The binder covers a mostly helical patch on an anti-sigma factor antagonist from unclassified Cyanobacteriota. Two stretches of the target chain form this surface, which mixes leucines and other nonpolar side chains with small polar and basic ones.

The target sequence, possibly one domain of the full protein, is: MIFDELPGNATTETQAIRIEARPLEACIVLDLHGDQFTYPYTSSLKTHVETLIEQGHSKFVLNFSDIKMVDSFGLATILSAMKLARAAGGNLALCGVSEAVEKLVKLTHLERVLDIWPNESQAAYYLSN

The starting design, a 63-residue minibinder, is: MSPEERAFLEAAERIERTGSAKDLQGFVVAYVELAEYLLRGGLPSEEAVDLFLRVVNQYLRSA

Backbone model:
């Protein structure tokens, strides 16, 4: 008997990431709320950064304190957002990165590229100086 | 050459040519897949890591 949900109408049960922007010193902090910064919900970060750049911001702190997992698409999105910030004359840094996320960063050797700090205050100080 | 290595090198060629965010995505995905493949049979070669970091840094500078 076919009472199962059809694949074409099924909504994915993965949670979209909610992003909240707030000022801190000369930076905007982007709080990433949700468990997973993974395909297909990573593109909202790029959209937020683009919008904030249009408003004249260029220094961004990504707060990963709630994030438990990042995939390769998430890493690529972070790099694209960093390029946008640098093109606007600023930069992008991360804070609150979990042990699990740090392992993926180290596996990919992106610790040599990404600016990761323990907390938002240190990240904001780095971006301001 | 393994399929993972070929995919990585082809993705590197694409992102170096285009500089696009879409091709960066494909390049990072291919690199992670190559790294996971090599961990089953070894570690990523220094050459693969060096290529990855050079292309990523070039992408970030091309703004």
């Amino acid at each position: 008997m076919i009472f199962d949900e059809l694949p074409g109408n099924a909504t994915t049960e993965t949670q979209a990431i909610r992003i909240e922007a707030r000022p801190l010193e000369a930076c905007i902090v982007l709080d990433l709320h949700g468990d997973q910064f993974t395909y297909p919900y990573t593109s909202s970060l790029k959209t937020h950064v683009e919008t904030l750049i249009e408003q004249g911001h260029s220094k961004f702190v990504l707060n990963f304190s709630d994030i438990k997992m990042v995939d390769s698409f998430g890493l690529a999105t972070i790099l694209s957002a960093m390029k946008l910030a640098r093109a606007a004359g600023g930069n992008l840094a991360l804070c609150g990165v979990s042990e699990a996320v740090e392992k993926l960063v180290k596996l990919t050797h992106l610790e040599r590229v990404l600016d990761i700090w323990p907390n938002e205050s240190q990240a904001a100080y780095y971006l301001s100086n | 050459m393994s399929p993972e290595e070929r995919a990585f090198l082809e993705a590197a060629e694409r992102i170096e040519r285009t500089g696009s965010a879409k091709d960066l995505q494909g390049f990072v995905v291919a690199y992670v897949e190559l790294a996971e493949y090599l961990l089953r049979g070894g570690l990523p070669s220094e050459e693969a890591v060096d290529l990855f970091l050079r292309v990523v840094n070039q992408y970030l500078r091309s703004a």

The binder's second helix lies against target residues Ser72, Phe73, Ala76 and Leu79 and reaches Leu107 and Thr108. Its third helix runs from the target's His109 and Leu110 across to Met82 and Lys83. All structures and effects on binding described here come from computation, and none has been measured at the bench. Each mutant of the binder is made from the best design so far, the parent, and compared with it.

The first mutant combines Gly19→Lys with Val49→Gln. Gly19 sits in a loop and only grazes target Lys83, while Val49, on the third helix, rests against target His109. In silico the pair performs about as well as the parent, which is retained. Lys19 remains at the fringe, Gln49 adds a hydrogen bond to His109, and binder Val32 and Ala35 pick up target Leu104 and Leu107, respectively. The added contacts bring no evident benefit.

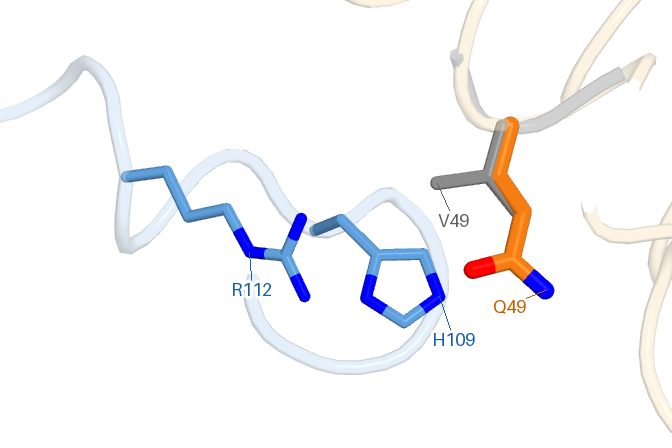
Val49→Gln beside target His109 and Arg112, with the old side chain in gray, the new one in orange and target residues in blue. Only one of the repeated predictions is pictured each time, with dashes for its possible hydrogen bonds; the discussion ignores those that don't recur across predictions.

Leu24→Gln and Leu53→Gln make two leucines polar. Leu24, on the second helix, touches target Ala76 and Leu79, and Leu53, on the third, touches His109 and Arg112. This mutant underperforms in silico by a wide margin. Gln53 hydrogen-bonds to the backbone of His109, but Gln24 merely brushes Lys83, and the binder shifts, taking its Gln25 off target Phe73 and Ala76. Lost nonpolar packing is the likely cause, though either mutation could be responsible.

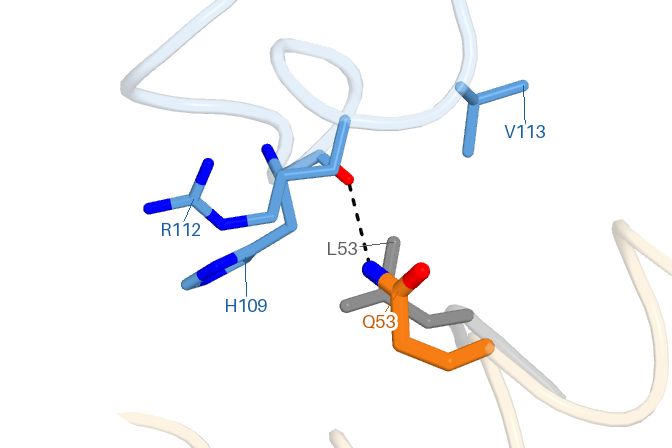
Leu53→Gln with target His109, Arg112 and Val113.

Leu39→Asp puts a short acidic side chain on the second helix, where the leucine leans on target Leu107. The mutant outperforms the parent in silico, and Asp39 is carried forward. It still touches Leu107 and finds no new partner, so the contacts do not explain the gain. Perhaps the position is exposed enough that a hydrated carboxylate suits it better than a leucine.

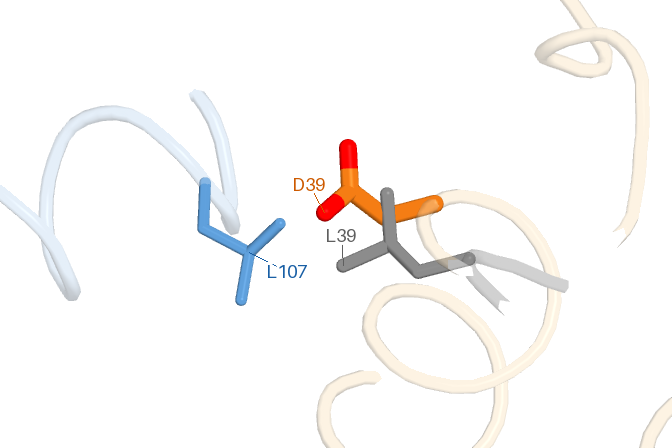
Leu39→Asp next to target Leu107.

On the third helix, Val49→Tyr and Phe52→Met replace residues that meet target His109 and Leu110, respectively. Together they underperform heavily in silico. Tyr49 keeps His109, and Met52 touches both His109 and Leu110, so no partner is lost. A flexible methionine may fill the space less well than a rigid ring, or tyrosine may be too bulky for its site.

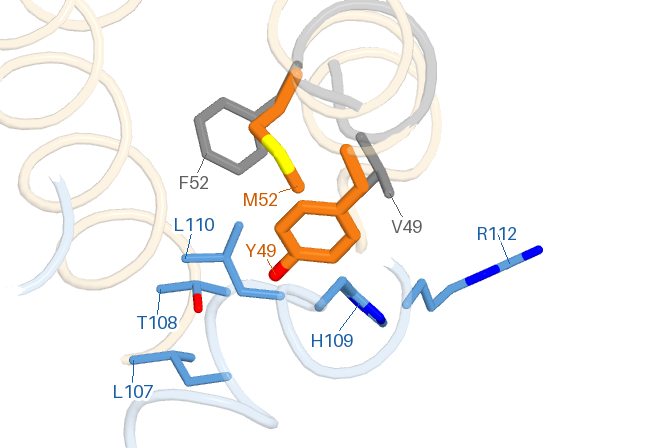
Phe52→Met and Val49→Tyr against target Leu107, Thr108, His109, Leu110 and Arg112.

Val28→Arg comes paired with Phe52→Leu. Val28, in the second helix, sits over the target's small Ser72 and Ala76, and Phe52 lies against Leu110. In silico this mutant underperforms severely, and it cannot be placed reliably on the target. I suspect that a long, charged arginine is hard to accommodate where the helices approach closely, but losing the phenylalanine ring may matter too.

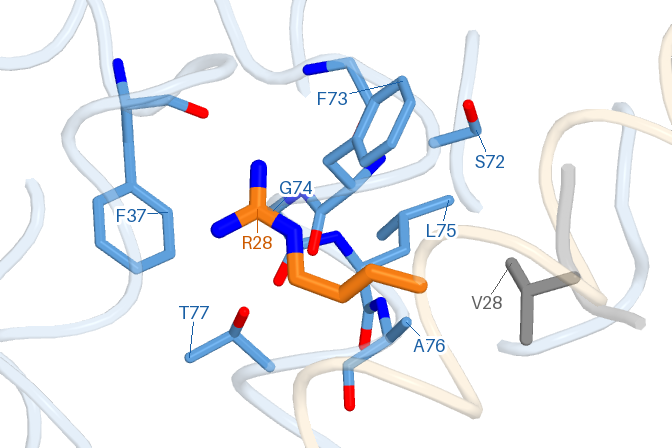
Val28→Arg laid onto the parent's pose, near target residues including Ser72, Phe73, Leu75 and Ala76.

Val28→Phe changes that same valine over target Ser72 and Ala76, this time alone. The result underperforms the parent in silico. The ring keeps both partners and also reaches target Leu75, Leu79 and Leu110. Elsewhere, binder Tyr59 gains Leu79 and binder Val29 loses Ser72. Touching more of the target need not mean fitting it better, and the extra bulk probably disturbs how the helix sits.

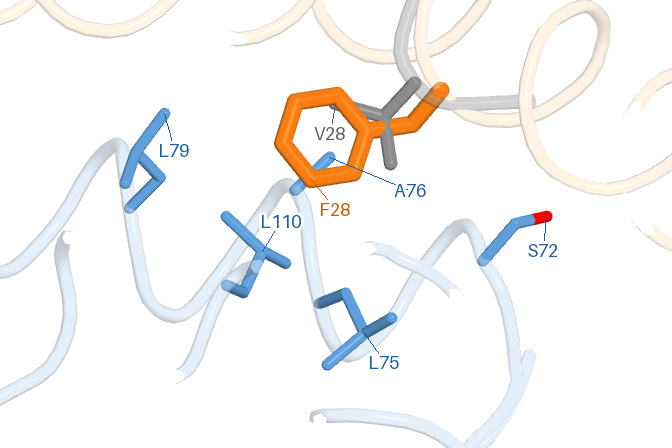
Val28→Phe among target Ser72, Leu75, Ala76, Leu79 and Leu110.

Next come Tyr31→Trp and Val55→Leu. Tyr31, on the second helix, contacts target Thr108, whereas Val55, on the third, has no persistent partner on the target. This pair outperforms in silico and becomes the parent. Trp31 stays against Thr108 and adds a hydrogen bond to its backbone, presumably from the indole NH to the carbonyl. That is an attractive explanation, but Leu55, though still without a steady target contact, could contribute through helix stability or internal packing.

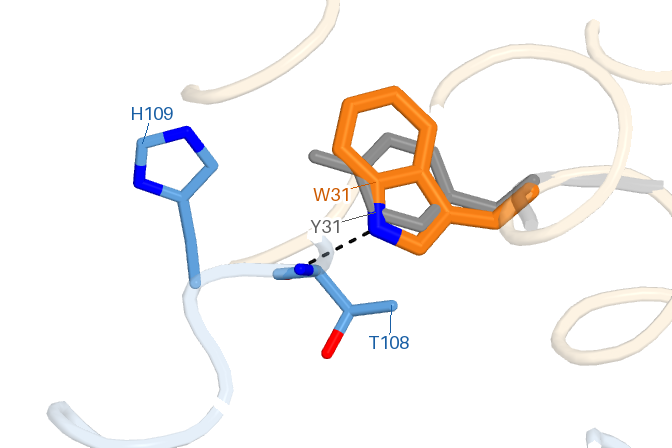
Tyr31→Trp beside target Thr108 and His109.

Leu24→Phe enlarges the side chain that covers target Ala76 and Leu79. The mutant is about level with the parent in silico and is not kept. Phe24 holds only Leu79. Binder Val32 gains target Thr108, while Val56 loses Leu79 and Tyr59 loses Ser80, hydrogen bond included. The site seems to tolerate a larger nonpolar group through small rearrangements that roughly cancel.

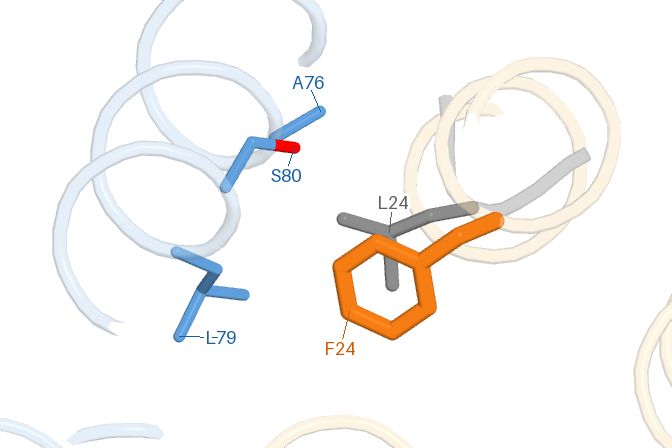
Leu24→Phe with target Ala76, Leu79 and Ser80.

Val56→Tyr alters a third-helix residue that nestles against target Leu79 and Val113. On its own, this mutation makes the design underperform drastically in silico. No dependable binding arrangement emerges, so there are no new contacts to interpret. Most likely the space fits a compact nonpolar side chain and cannot take a large ring with a polar tip.

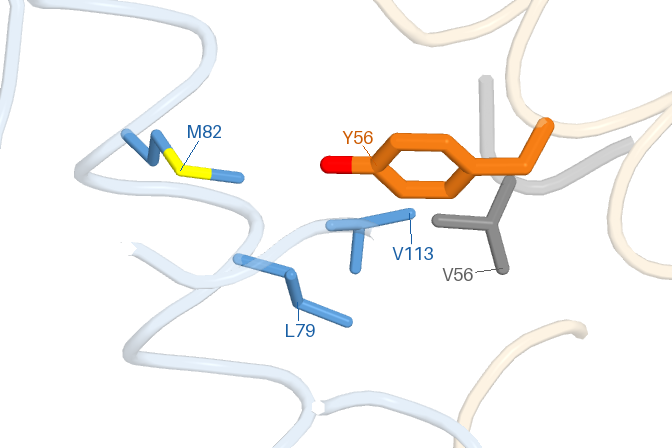
Val56→Tyr with target Leu79, Met82 and Val113.

Phe52→Ile and Tyr59→Phe change two aromatics on the third helix. Phe52 touches target Leu110, while Tyr59 lies against Ser80 and Lys83, with a hydrogen bond to the former and a backbone hydrogen bond to the latter. The double mutant underperforms in silico. Ile52 only skims Thr108 and Leu110, and Phe59 loses the Ser80 hydrogen bond while keeping the rest. Either loss could count, although the Leu24→Phe mutant gives up that bond without a net cost, which makes me suspect position 52.

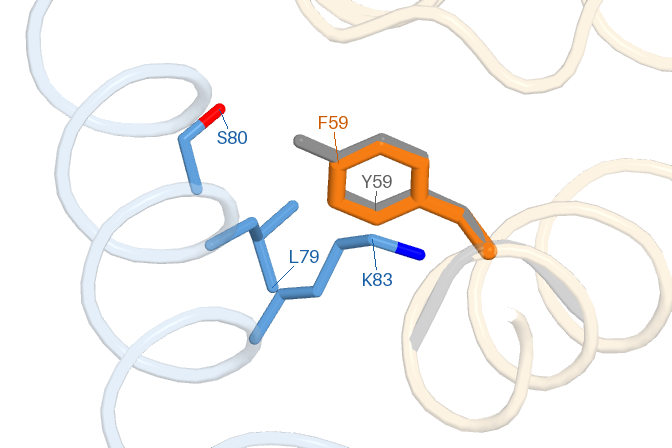
Tyr59→Phe beside target Leu79, Ser80 and Lys83.

Gln25→Glu introduces a charge where the second helix meets target Phe73 and Ala76. In silico it makes little difference, and the parent stands. Glutamate keeps both contacts, which suggests that they depend on the carbon stem the two side chains share more than on the terminal group.

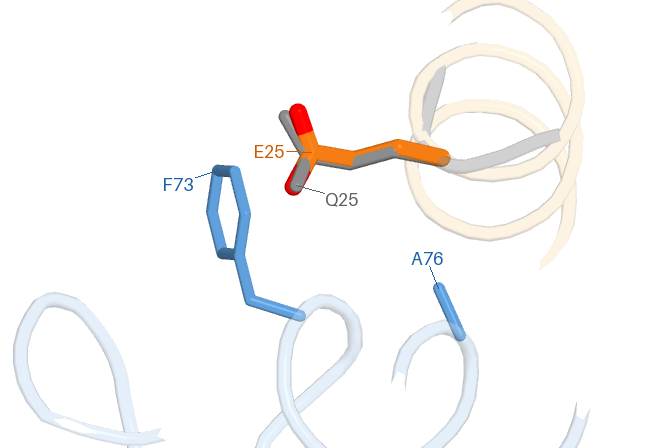
Gln25→Glu against target Phe73 and Ala76.

Leu24→Tyr and Val56→Glu both involve target Leu79, with Leu24 also touching Ala76 and Val56 also touching Val113. The combination greatly underperforms in silico, leaving the binder's position on the target uncertain. Burying a carboxylate between leucine and valine would be costly, so Glu56 is a plausible cause, but the effect of Tyr24 cannot be separated from it.

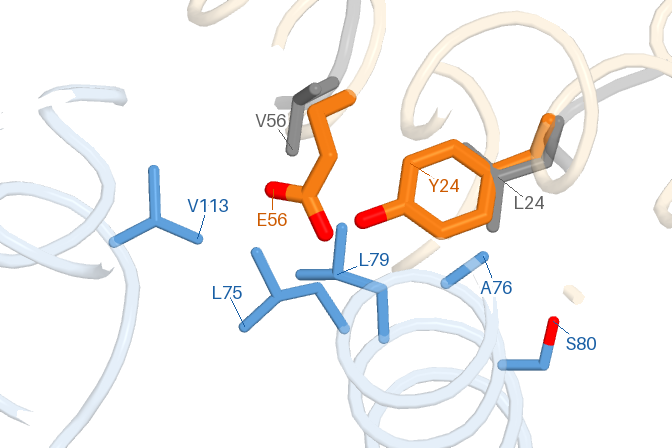
Val56→Glu and Leu24→Tyr laid onto the parent's pose, with target Leu75, Ala76, Leu79, Ser80 and Val113.

Val28→Thr swaps a methyl for a hydroxyl over target Ser72 and Ala76. It comes with Ser62→Arg in the binder's tail, where this parent's serine makes no lasting target contact. Here the mutant underperforms in silico. Thr28 touches Leu75 and Ala76 but no longer Ser72, and Arg62 hardly reaches Lys83. The hydroxyl may be poorly satisfied in the interface, or the arginine may be unwelcome near another positive charge.

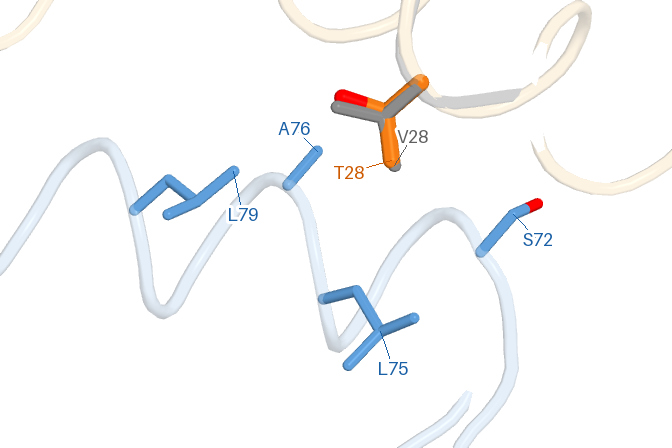
Val28→Thr among target Ser72, Leu75, Ala76 and Leu79.

Leu24→Phe returns alongside Asp39→Glu, changing the leucine on target Ala76 and Leu79 and the aspartate on Leu107. The pair roughly matches the parent in silico and is set aside. Phe24 again holds only Leu79, with binder Val32 gaining Thr108 and Tyr59 losing Ser80. Glu39 stays on Leu107. Since Phe24 alone is also neutral, position 39 appears to accept either acid.

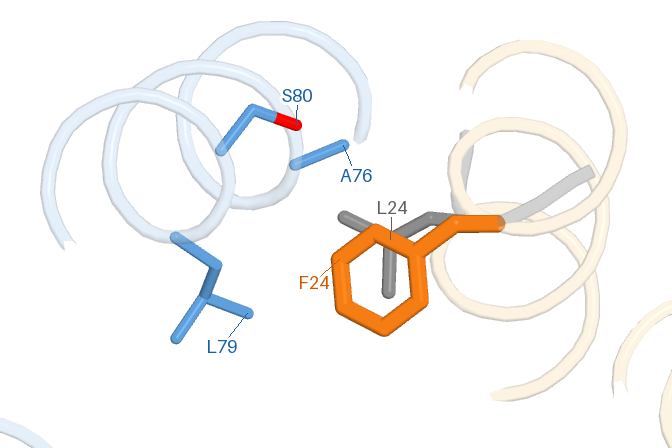
Leu24→Phe in this double mutant, with target Ala76, Leu79 and Ser80.

Trp31→Tyr and Asp39→Ile replace the tryptophan that is hydrogen-bonded to target Thr108 and the aspartate beside Leu107. By a large margin, the mutant underperforms in silico. Both new residues touch the same partners, but the bond to the Thr108 backbone is gone and position 39 is nonpolar again. Leu55 is still present and does not prevent the drop. This fits a preference for tryptophan at 31 and an acid at 39, without showing which matters more.

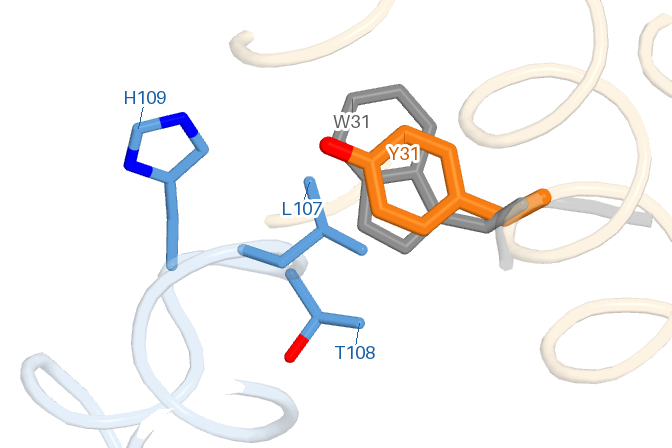
Trp31→Tyr beside target Leu107, Thr108 and His109.

Tyr59→Trp and Ala63→Pro lie toward the binder's C terminus. Tyr59 contacts and hydrogen-bonds to target Ser80 and Lys83, while Ala63 has no consistent partner in this parent. The mutant outperforms in silico, and both mutations are carried forward. Trp59 gives up the Ser80 hydrogen bond but spans Leu79, Ser80 and Lys83, keeping the backbone bond to Lys83. Pro63 just grazes Lys83, and binder Leu24 loses Ala76. The broader ring may cover this surface better, though the proline could share the credit.

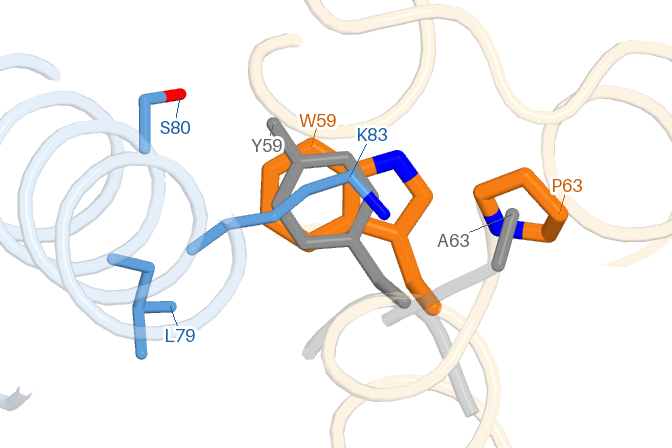
Tyr59→Trp and Ala63→Pro with target Leu79, Ser80 and Lys83.

Gln25→Val and Val29→Gln exchange side chains a turn apart on the second helix. Gln25 meets target Phe73 and Ala76, and Val29 meets Ser72 and Phe73. Performance in silico is essentially unchanged, so the parent stays. Val25 keeps both partners, Gln29 keeps only Ser72, and binder Leu24 and Val28 gain Ala76 and Leu75, respectively. This part of the interface seems fairly permissive.

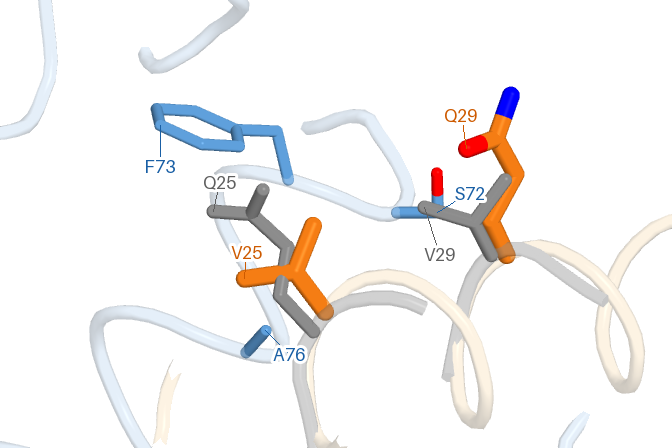
Gln25→Val and Val29→Gln against target Ser72, Phe73 and Ala76.

Ala21→Asp and Ala35→Phe enlarge two alanines on the second helix. Ala21 is only marginally in contact with target Lys46 and Ser80, and Ala35 sits against Leu107. In silico the mutant underperforms the parent. Asp21 forms a salt bridge with Lys46, and Phe35 covers Leu107 and Thr108, but binder Asp39 loses Leu107 and Ser62 loses its backbone hydrogen bond to Lys83. The ring may crowd its neighbors, and an exposed salt bridge often yields little, but neither mutation is tested alone.

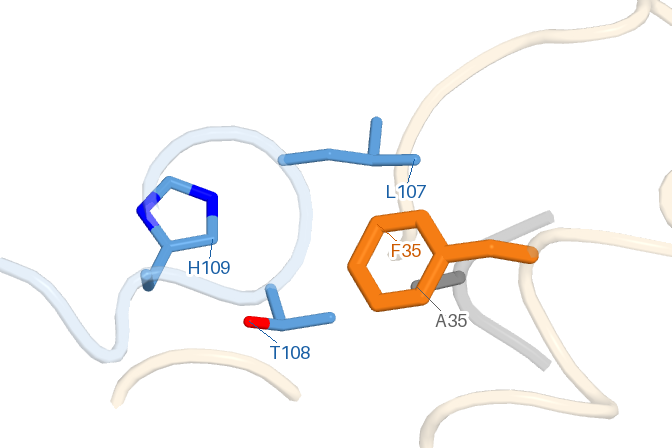
Ala35→Phe beside target Leu107, Thr108 and His109.

The best design overall carries Tyr31→Trp, Leu39→Asp, Val55→Leu, Tyr59→Trp and Ala63→Pro. It far outperforms the starting design in silico, and its interface is predicted with confidence.

Its sequence is: MSPEERAFLEAAERIERTGSAKDLQGFVVAWVELAEYLDRGGLPSEEAVDLFLRLVNQWLRSP

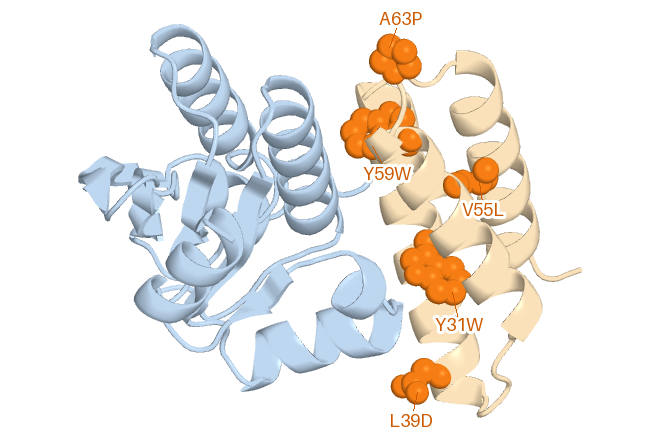
The whole final complex, with the target in pale blue, the binder in pale orange and side chains that differ from the start as orange spheres.

Against this target, the predictions favor a closely fitted nonpolar center. That means compact valines at binder position 28, over target Ser72 and Ala76, and at 56, against Leu79 and Val113. It also means leucine or phenylalanine at 24 on Leu79, and probably phenylalanine at 52 on Leu110 and leucine at 53 by His109 and Arg112, although those two are only ever changed in double mutants.

Around that center, the favored designs have tryptophan at 31, hydrogen-bonded to the backbone of target Thr108, and tryptophan at 59, across Leu79, Ser80 and Lys83, each introduced with a companion mutation. Position 39, beside Leu107, does best with an acid, while 25 and 29 appear to allow some variety. The predictions argue against large rings at 28 and 56 and, less directly, against polar or charged groups in the center or added bulk at 35. An extra hydrogen bond or salt bridge is no guarantee of better predicted binding, especially when the surrounding packing is disturbed.